Designing a nanobody against carboxymuconolactone decarboxylase

The nanobody covers a largely helical surface of carboxymuconolactone decarboxylase, where exposed aromatic and aliphatic side chains lie among charged and polar ones, and it extends to the target's N-terminal tail.

Target sequence: MKSTLNTFQTEAPDVAKAFDNLVEALKSTTGLDAKTKQLIYISMKASTGDSTSVFFHVKMAKKLGATREEIKDTILITLTVCGLKGVSSCLQTALDAYDND

Starting nanobody: QVQLVESGGGLVQAGGSLRLSCAASGRTSILFSMGWFRQAQGKEREFVATIILEIDDPYYTNSVKGRFTISRDDATNTVYLQMNSLKPEDTAIYYCAALRPFFKIDPFKADNYGYWGQGTQVTVSS

Structure prediction before any mutation:
Amino acid sequence: MKSTLNTFQTEAPDVAKAFDNLVEALKSTTGLDAKTKQLIYISMKASTGDSTSVFFHVKMAKKLGATREEIKDTILITLTVCGLKGVSSCLQTALDAYDND
Amino acid sequence: QVQLVESGGGLVQAGGSLRLSCAASGRTSILFSMGWFRQAQGKEREFVATIILEIDDPYYTNSVKGRFTISRDDATNTVYLQMNSLKPEDTAIYYCAALRPFFKIDPFKADNYGYWGQGTQVTVSS
């Protein structure tokens, strides 16, 4: 079955397995709590303009106790990193994801 | 490595029901979502339903809302698609798919799913 990510799995299975090990290790670190990890990840994705990833991670952050103001700030701080890209691509999407229970 | 095995397809009369199962094995702890896509003959693969595993949050394409229900059993790493009020236009090969979290996350697009089952045929006769 051809897809972009299936190609990664089939053409580089050892690298894909190593990447999955890294993912699992990062999920288990304790320097930041789960909410804070989600807010940081949202900001990183917003900086690249990836509004779909932002949508789902906002829902995850909300379930972990993030507030609407925390979500808004998470998007706004990207202004000093990527100009308007994060805000123009992701602010409305992030607030819609938060507001749409 | 994640392996997905579908079951439950078959032939059913319009208005009938089927339940598809997708058993996941391997490193399932890293998955973001599991879902279902379908491909009718001569058409592109289309999104049917997905569930975001960490938050147990289901999503459906509009044509199946109210008729199909996606659910999961954490103990067995199995996702189900209950298909009620089946129509001839639901006839397709149904594929189970699983999405990793760290690339582009768009659970509505087949290209973003790394793991796929072999497919199970659903045929709805009129």

All structures here are computed, and each verdict on binding is a prediction from a modelled interface, with nothing measured. Numbering is sequential along each chain and follows no antibody scheme.

At the outset, CDR1 lies across the target's D20 to K27, and CDR2 sits over its F55 to K63. CDR3 spans the site, from target F56 to the tail, where the framework also touches. Every swap is in the nanobody, and each design is built on and compared with the reference, the best design so far.

1. I105D changes a CDR3 isoleucine that packs against target S53 and hydrogen-bonds to it through the backbone. The swap is predicted to strengthen binding, and this design becomes the reference. The aspartate stays on S53 and adds a hydrogen bond to target H57, which the binder's F32 now also touches. The site probably suits a side chain that can accept hydrogen bonds, as isoleucine cannot.

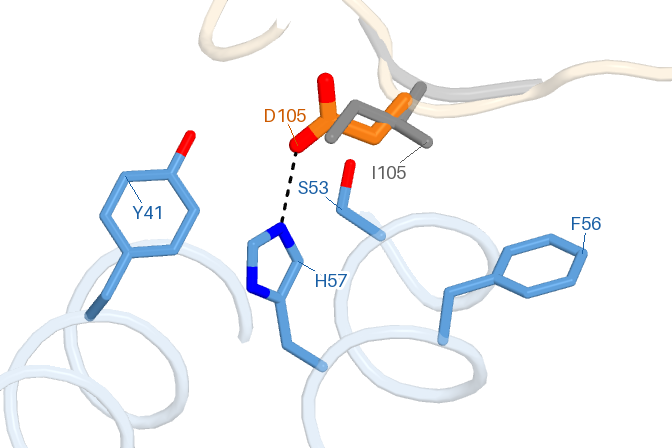
I105D beside target Y41, S53, F56 and H57, with the old side chain gray, the new one orange and target residues blue. These views use one predicted model apiece and draw its polar contacts as dashes; the text counts only contacts that most of the models share.

2. G114L puts a side chain on a CDR3 glycine whose backbone hydrogen-bonds to target N6 and Q9. Predicted affinity is lower. The leucine packs against target L5 and Q9, but the backbone bonds disappear, and the binder's R100 and Y115 lose contact with Q9. A residue this large seems to crowd a close polar approach.

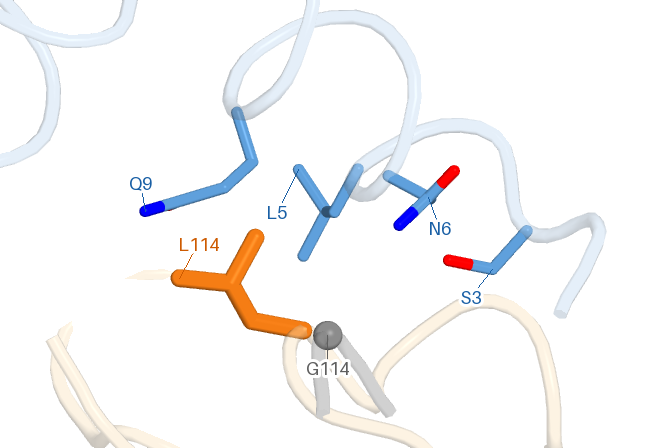
G114L with target S3, L5, N6 and Q9.

3. I55F/F102I alters CDR2, where I55 lies on target K59, M60 and K63, and CDR3, where F102 lies on target V23 and Y41. The result is a large predicted loss. F55 of the binder trades K59 for target L64, while I102 leaves both former partners for target F19. Both positions remain hydrophobic, so shape may be the trouble, though neither swap can be blamed alone.

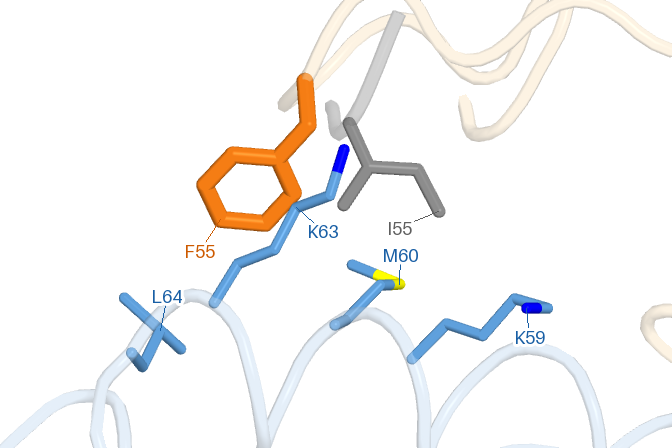
I55F with target K59, M60, K63 and L64.

4. Y115D replaces a CDR3 tyrosine that rests on target Q9 and hydrogen-bonds to target D20. The swap is predicted to be harmless but no better, so the reference stays. The aspartate gives up D20 and hydrogen-bonds to Q9. Either the new bond compensates or the ring contributes little.

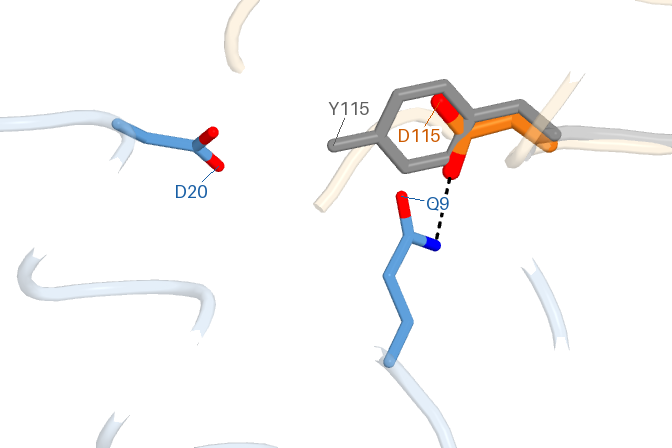
Y115D with target Q9 and D20.

5. D57E/P101M lengthens a CDR2 acid that forms a salt bridge with target K59, and replaces a CDR3 proline that only grazes target F19 and V23. Together they bring a predicted gain, and both are carried forward. E57 keeps the bridge and also packs along K59, despite lying near the like charge of target D101. The binder's M101 settles against target K27. Added packing against these lysines could explain the gain, but the share of each swap is unknown.

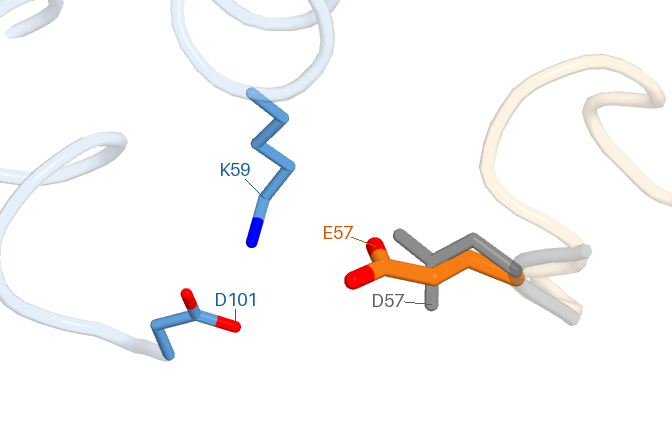
D57E with target K59 and D101.

6. D106N removes the charge from a CDR3 residue that sits against target T52. Predicted affinity is essentially unchanged, and the swap is not kept. Asparagine makes the same contact, which suggests that this spot does not depend on the charge.

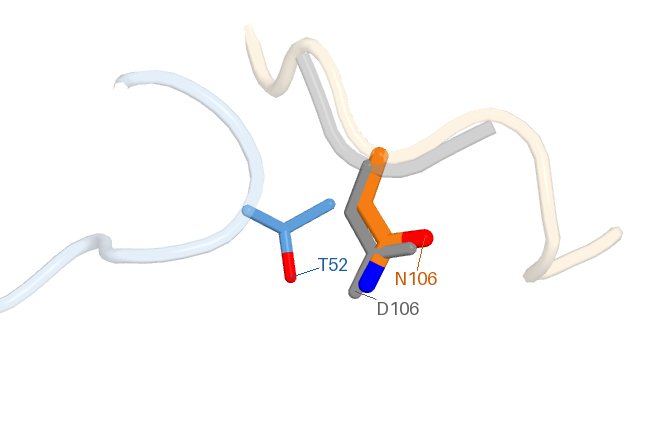
D106N with target T52.

7. S29H enlarges a CDR1 serine that hydrogen-bonds to target E24 and, through the backbone, to target K27. The prediction hardly moves, so serine stays. Histidine preserves both bonds and adds some packing on E24. There is evidently room for a ring, but little reward for one.

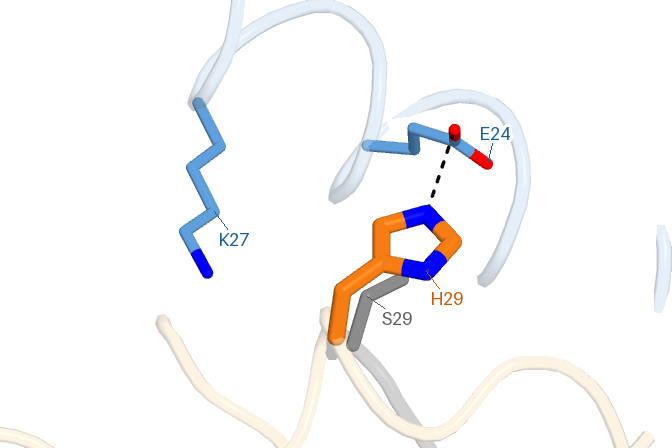
S29H with target E24 and K27.

8. I30L/E54I/Y59V touches CDR1 and CDR2. In the reference, I30 packs on target D20, V23 and E24, E54 lies on target M60 with a backbone hydrogen bond to K63, and Y59 covers target F55 and F56. The combination is predicted to weaken binding greatly. L30 keeps the same partners, but I54 loses the K63 bond and V59 no longer reaches F55. Farther off, the binder's R100 and Y115 lose hydrogen bonds to target Q9 and D20, respectively. Stripping the aromatic cover from F55 is a plausible cause, though it is not tested separately.

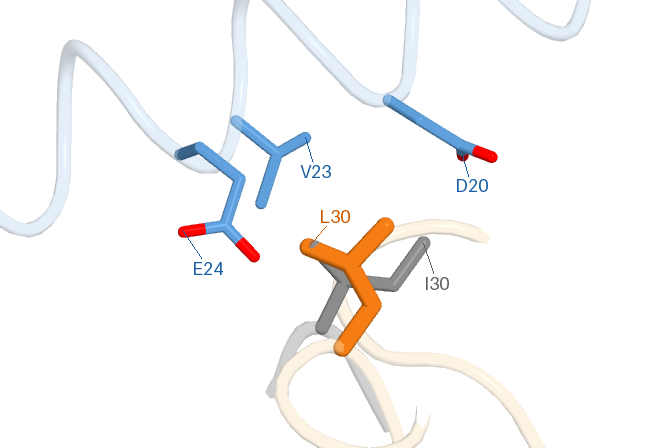
I30L with target D20, V23 and E24.

9. I52G/I55L/F102L changes the residues that pack on target F56, on K59 and M60, and on Y41, in that order. This design is predicted to be harmful to binding. G52 has no lasting contact with the target, whereas both leucines keep the old partners and L102 adds target V23. The binder's D105 also loses its packing on target S53 and H57. The space left beside F56 may be the main cost, but the leucines could contribute.

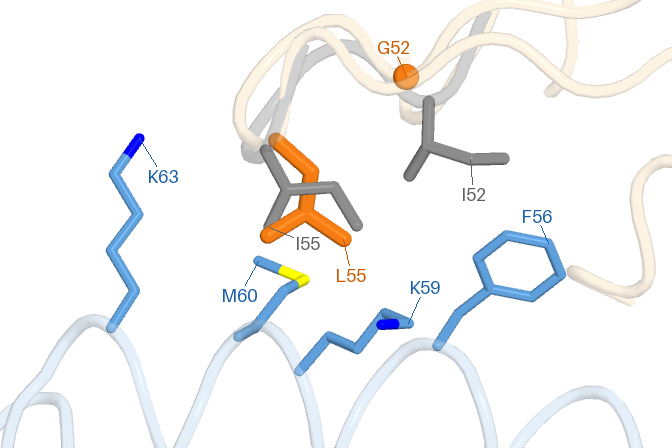
I55L and I52G with target F56, K59, M60 and K63.

10. R100S/D105I replaces two charged CDR3 residues. R100 forms a salt bridge with target D20, hydrogen-bonds to Q9 and packs on F19, while D105 now hydrogen-bonds to target Y41 and H57 and packs on S53 and H57. Predicted affinity falls. S100 makes no steady contact, and I105 merely brushes target D50, T52 and S53. Undoing the helpful swap of design 1 probably accounts for at least part of this.

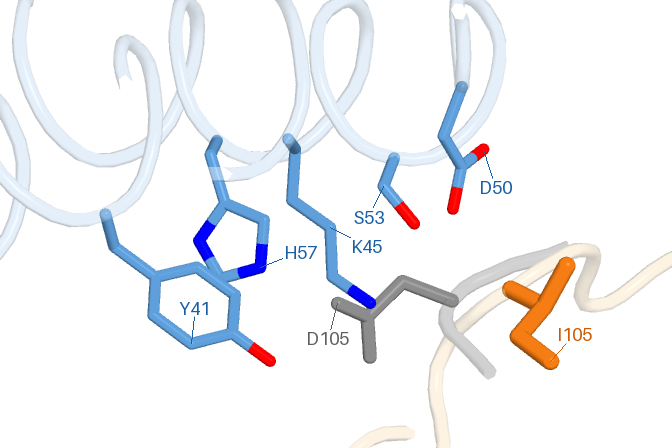
D105I with target Y41, K45, D50, S53 and H57.

11. K104S/D105I/D106N rewrites a run of CDR3 in which K104 has no stable partner, D105 bonds to target Y41 and H57, and D106 touches target T52. A predicted loss follows. S104 is still free of the target and N106 still meets T52. I105 packs on target S53 and H57, but the bonds to Y41 and H57 are gone. Since D106N alone is neutral and position 104 makes no steady contact, the missing aspartate at 105 is the likeliest cause.

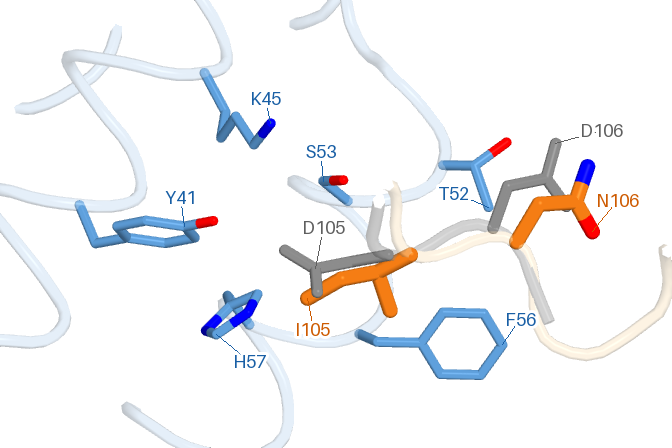
D105I and D106N with target Y41, K45, T52, S53, F56 and H57.

12. M101V shortens the CDR3 methionine that leans on target K27. It makes no appreciable difference to predicted binding, and methionine remains. Valine reaches K27 too, so a modest hydrophobic side chain appears sufficient.

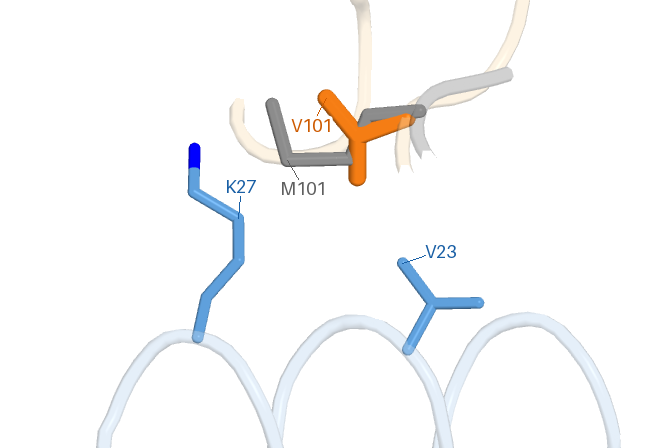
M101V with target V23 and K27.

13. R100I/D106N/G114A changes the arginine that engages target Q9, F19 and D20, the aspartate on target T52, and the glycine whose backbone bonds to Q9. Predicted affinity stays about level, and the reference stands. I100 moves to target V23, N106 holds T52, and A114 keeps the backbone bond that leucine lost. The binder's Q1 also gains a backbone hydrogen bond to D20. The arginine's salt bridge thus looks replaceable, and position 114 seems to tolerate a methyl group.

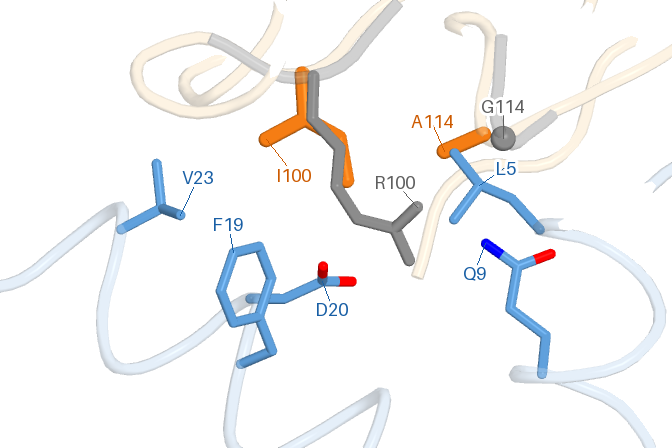
R100I and G114A with target L5, Q9, F19, D20 and V23.

14. R100M/F102Y/F103G recasts the part of CDR3 where R100 meets target Q9, F19 and D20, F102 packs on target Y41, and F103 packs on target L5. The set is predicted to be helpful and becomes the new reference. M100 scarcely touches D20, but Y102 now lies against target L5, F19, D20 and V23 and hydrogen-bonds to Q9 and D20. G103 makes a backbone hydrogen bond to target K45, and the binder's D111 adds bonds to the backbone of target T4 and L5. The tyrosine appears to take over the work of both the arginine and the ring at 103, perhaps in space they vacate, so the credit belongs to the set.

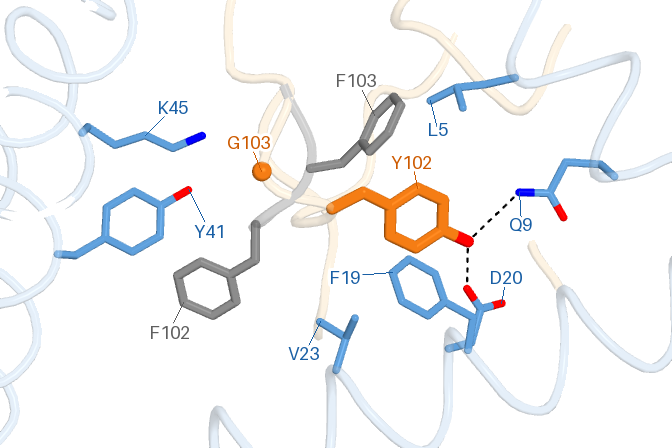
F102Y and F103G with target L5, Q9, F19, D20, V23, Y41 and K45.

15. I30P/G103L replaces the CDR1 isoleucine on target D20, V23 and E24, and the CDR3 glycine bonded to target K45. The pair is predicted to weaken binding. P30 exchanges D20 for target K27, and the nearby R27 and S29 of the binder lose hydrogen bonds to target D20, E24 and K27. L103 packs on target F19 but gives up the K45 bond. Proline may distort CDR1, leucine may disturb CDR3, or both.

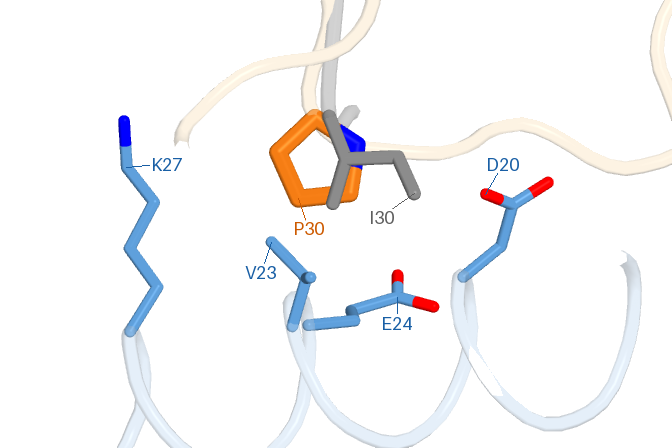
I30P with target D20, V23, E24 and K27.

16. I52P/D105H/D111W acts on separate patches. I52 packs on target F56, D105 hydrogen-bonds to target Y41, S53 and H57, and D111 bonds to target T4 and L5. Predicted affinity is lower, and none of the swaps is kept. P52 still touches F56. H105 retains the H57 bond and a backbone bond to S53, but only packs against Y41. W111 lies on target K2 and T4 and keeps the L5 backbone bond, without the bonds to T4. Trading hydrogen bonds for bulk may be the cost, though the proline cannot be excluded.

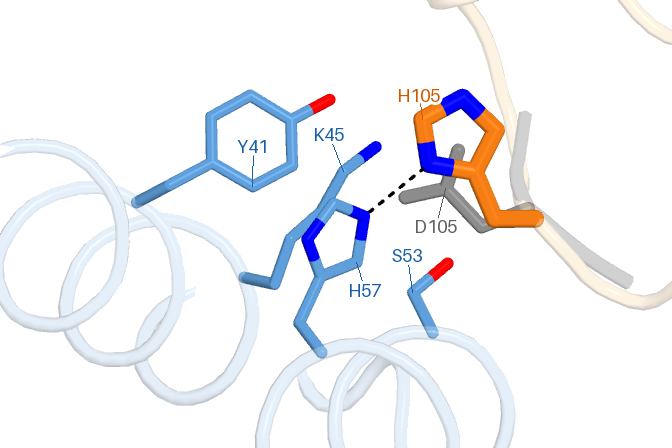
D105H with target Y41, K45, S53 and H57.

The best overall is design 14, which carries D57E/R100M/P101M/F102Y/F103G/I105D. Its interface is modelled with confidence, and its predicted binding is far stronger than that of the starting nanobody.

Final nanobody: QVQLVESGGGLVQAGGSLRLSCAASGRTSILFSMGWFRQAQGKEREFVATIILEIDEPYYTNSVKGRFTISRDDATNTVYLQMNSLKPEDTAIYYCAALMMYGKDDPFKADNYGYWGQGTQVTVSS

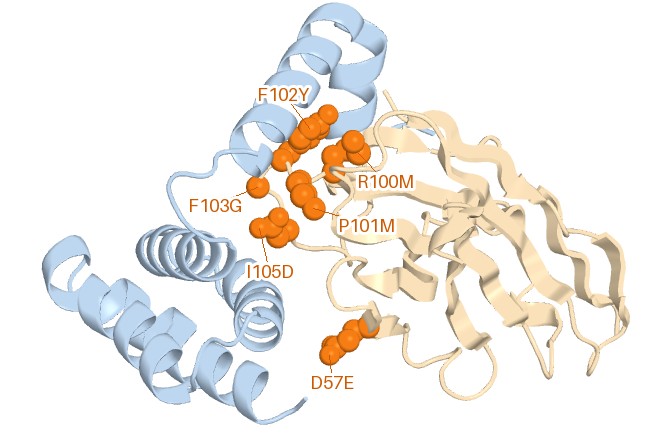
The final complex, with the target pale blue, the binder pale orange and side chains that differ from the start as orange spheres.

The predictions favor a binder that covers the target's hydrophobic patches while satisfying the polar groups between them. The clearest preference is for aspartate at binder position 105, facing target Y41, S53 and H57. Tyrosine at 102, accompanied by methionine at 100 and glycine at 103, serves both the hydrophobic L5, F19 and V23 of the target and its polar Q9 and D20. Glutamate at 57 against target K59 is favored together with a hydrophobic residue at 101 against target K27.

Around target F55, F56 and M60, the predictions favor keeping the binder's I52, E54, I55 and Y59. The same goes for its I30 by target V23 and D111 by the tail, although all these were changed only in combinations. Binder positions 29, 106 and 115 accept the polar alternatives tried. The things to avoid are bulk at 114, isoleucine at 105 and, less certainly, prolines at 30 or 52 and smaller side chains over the target's F55 and F56.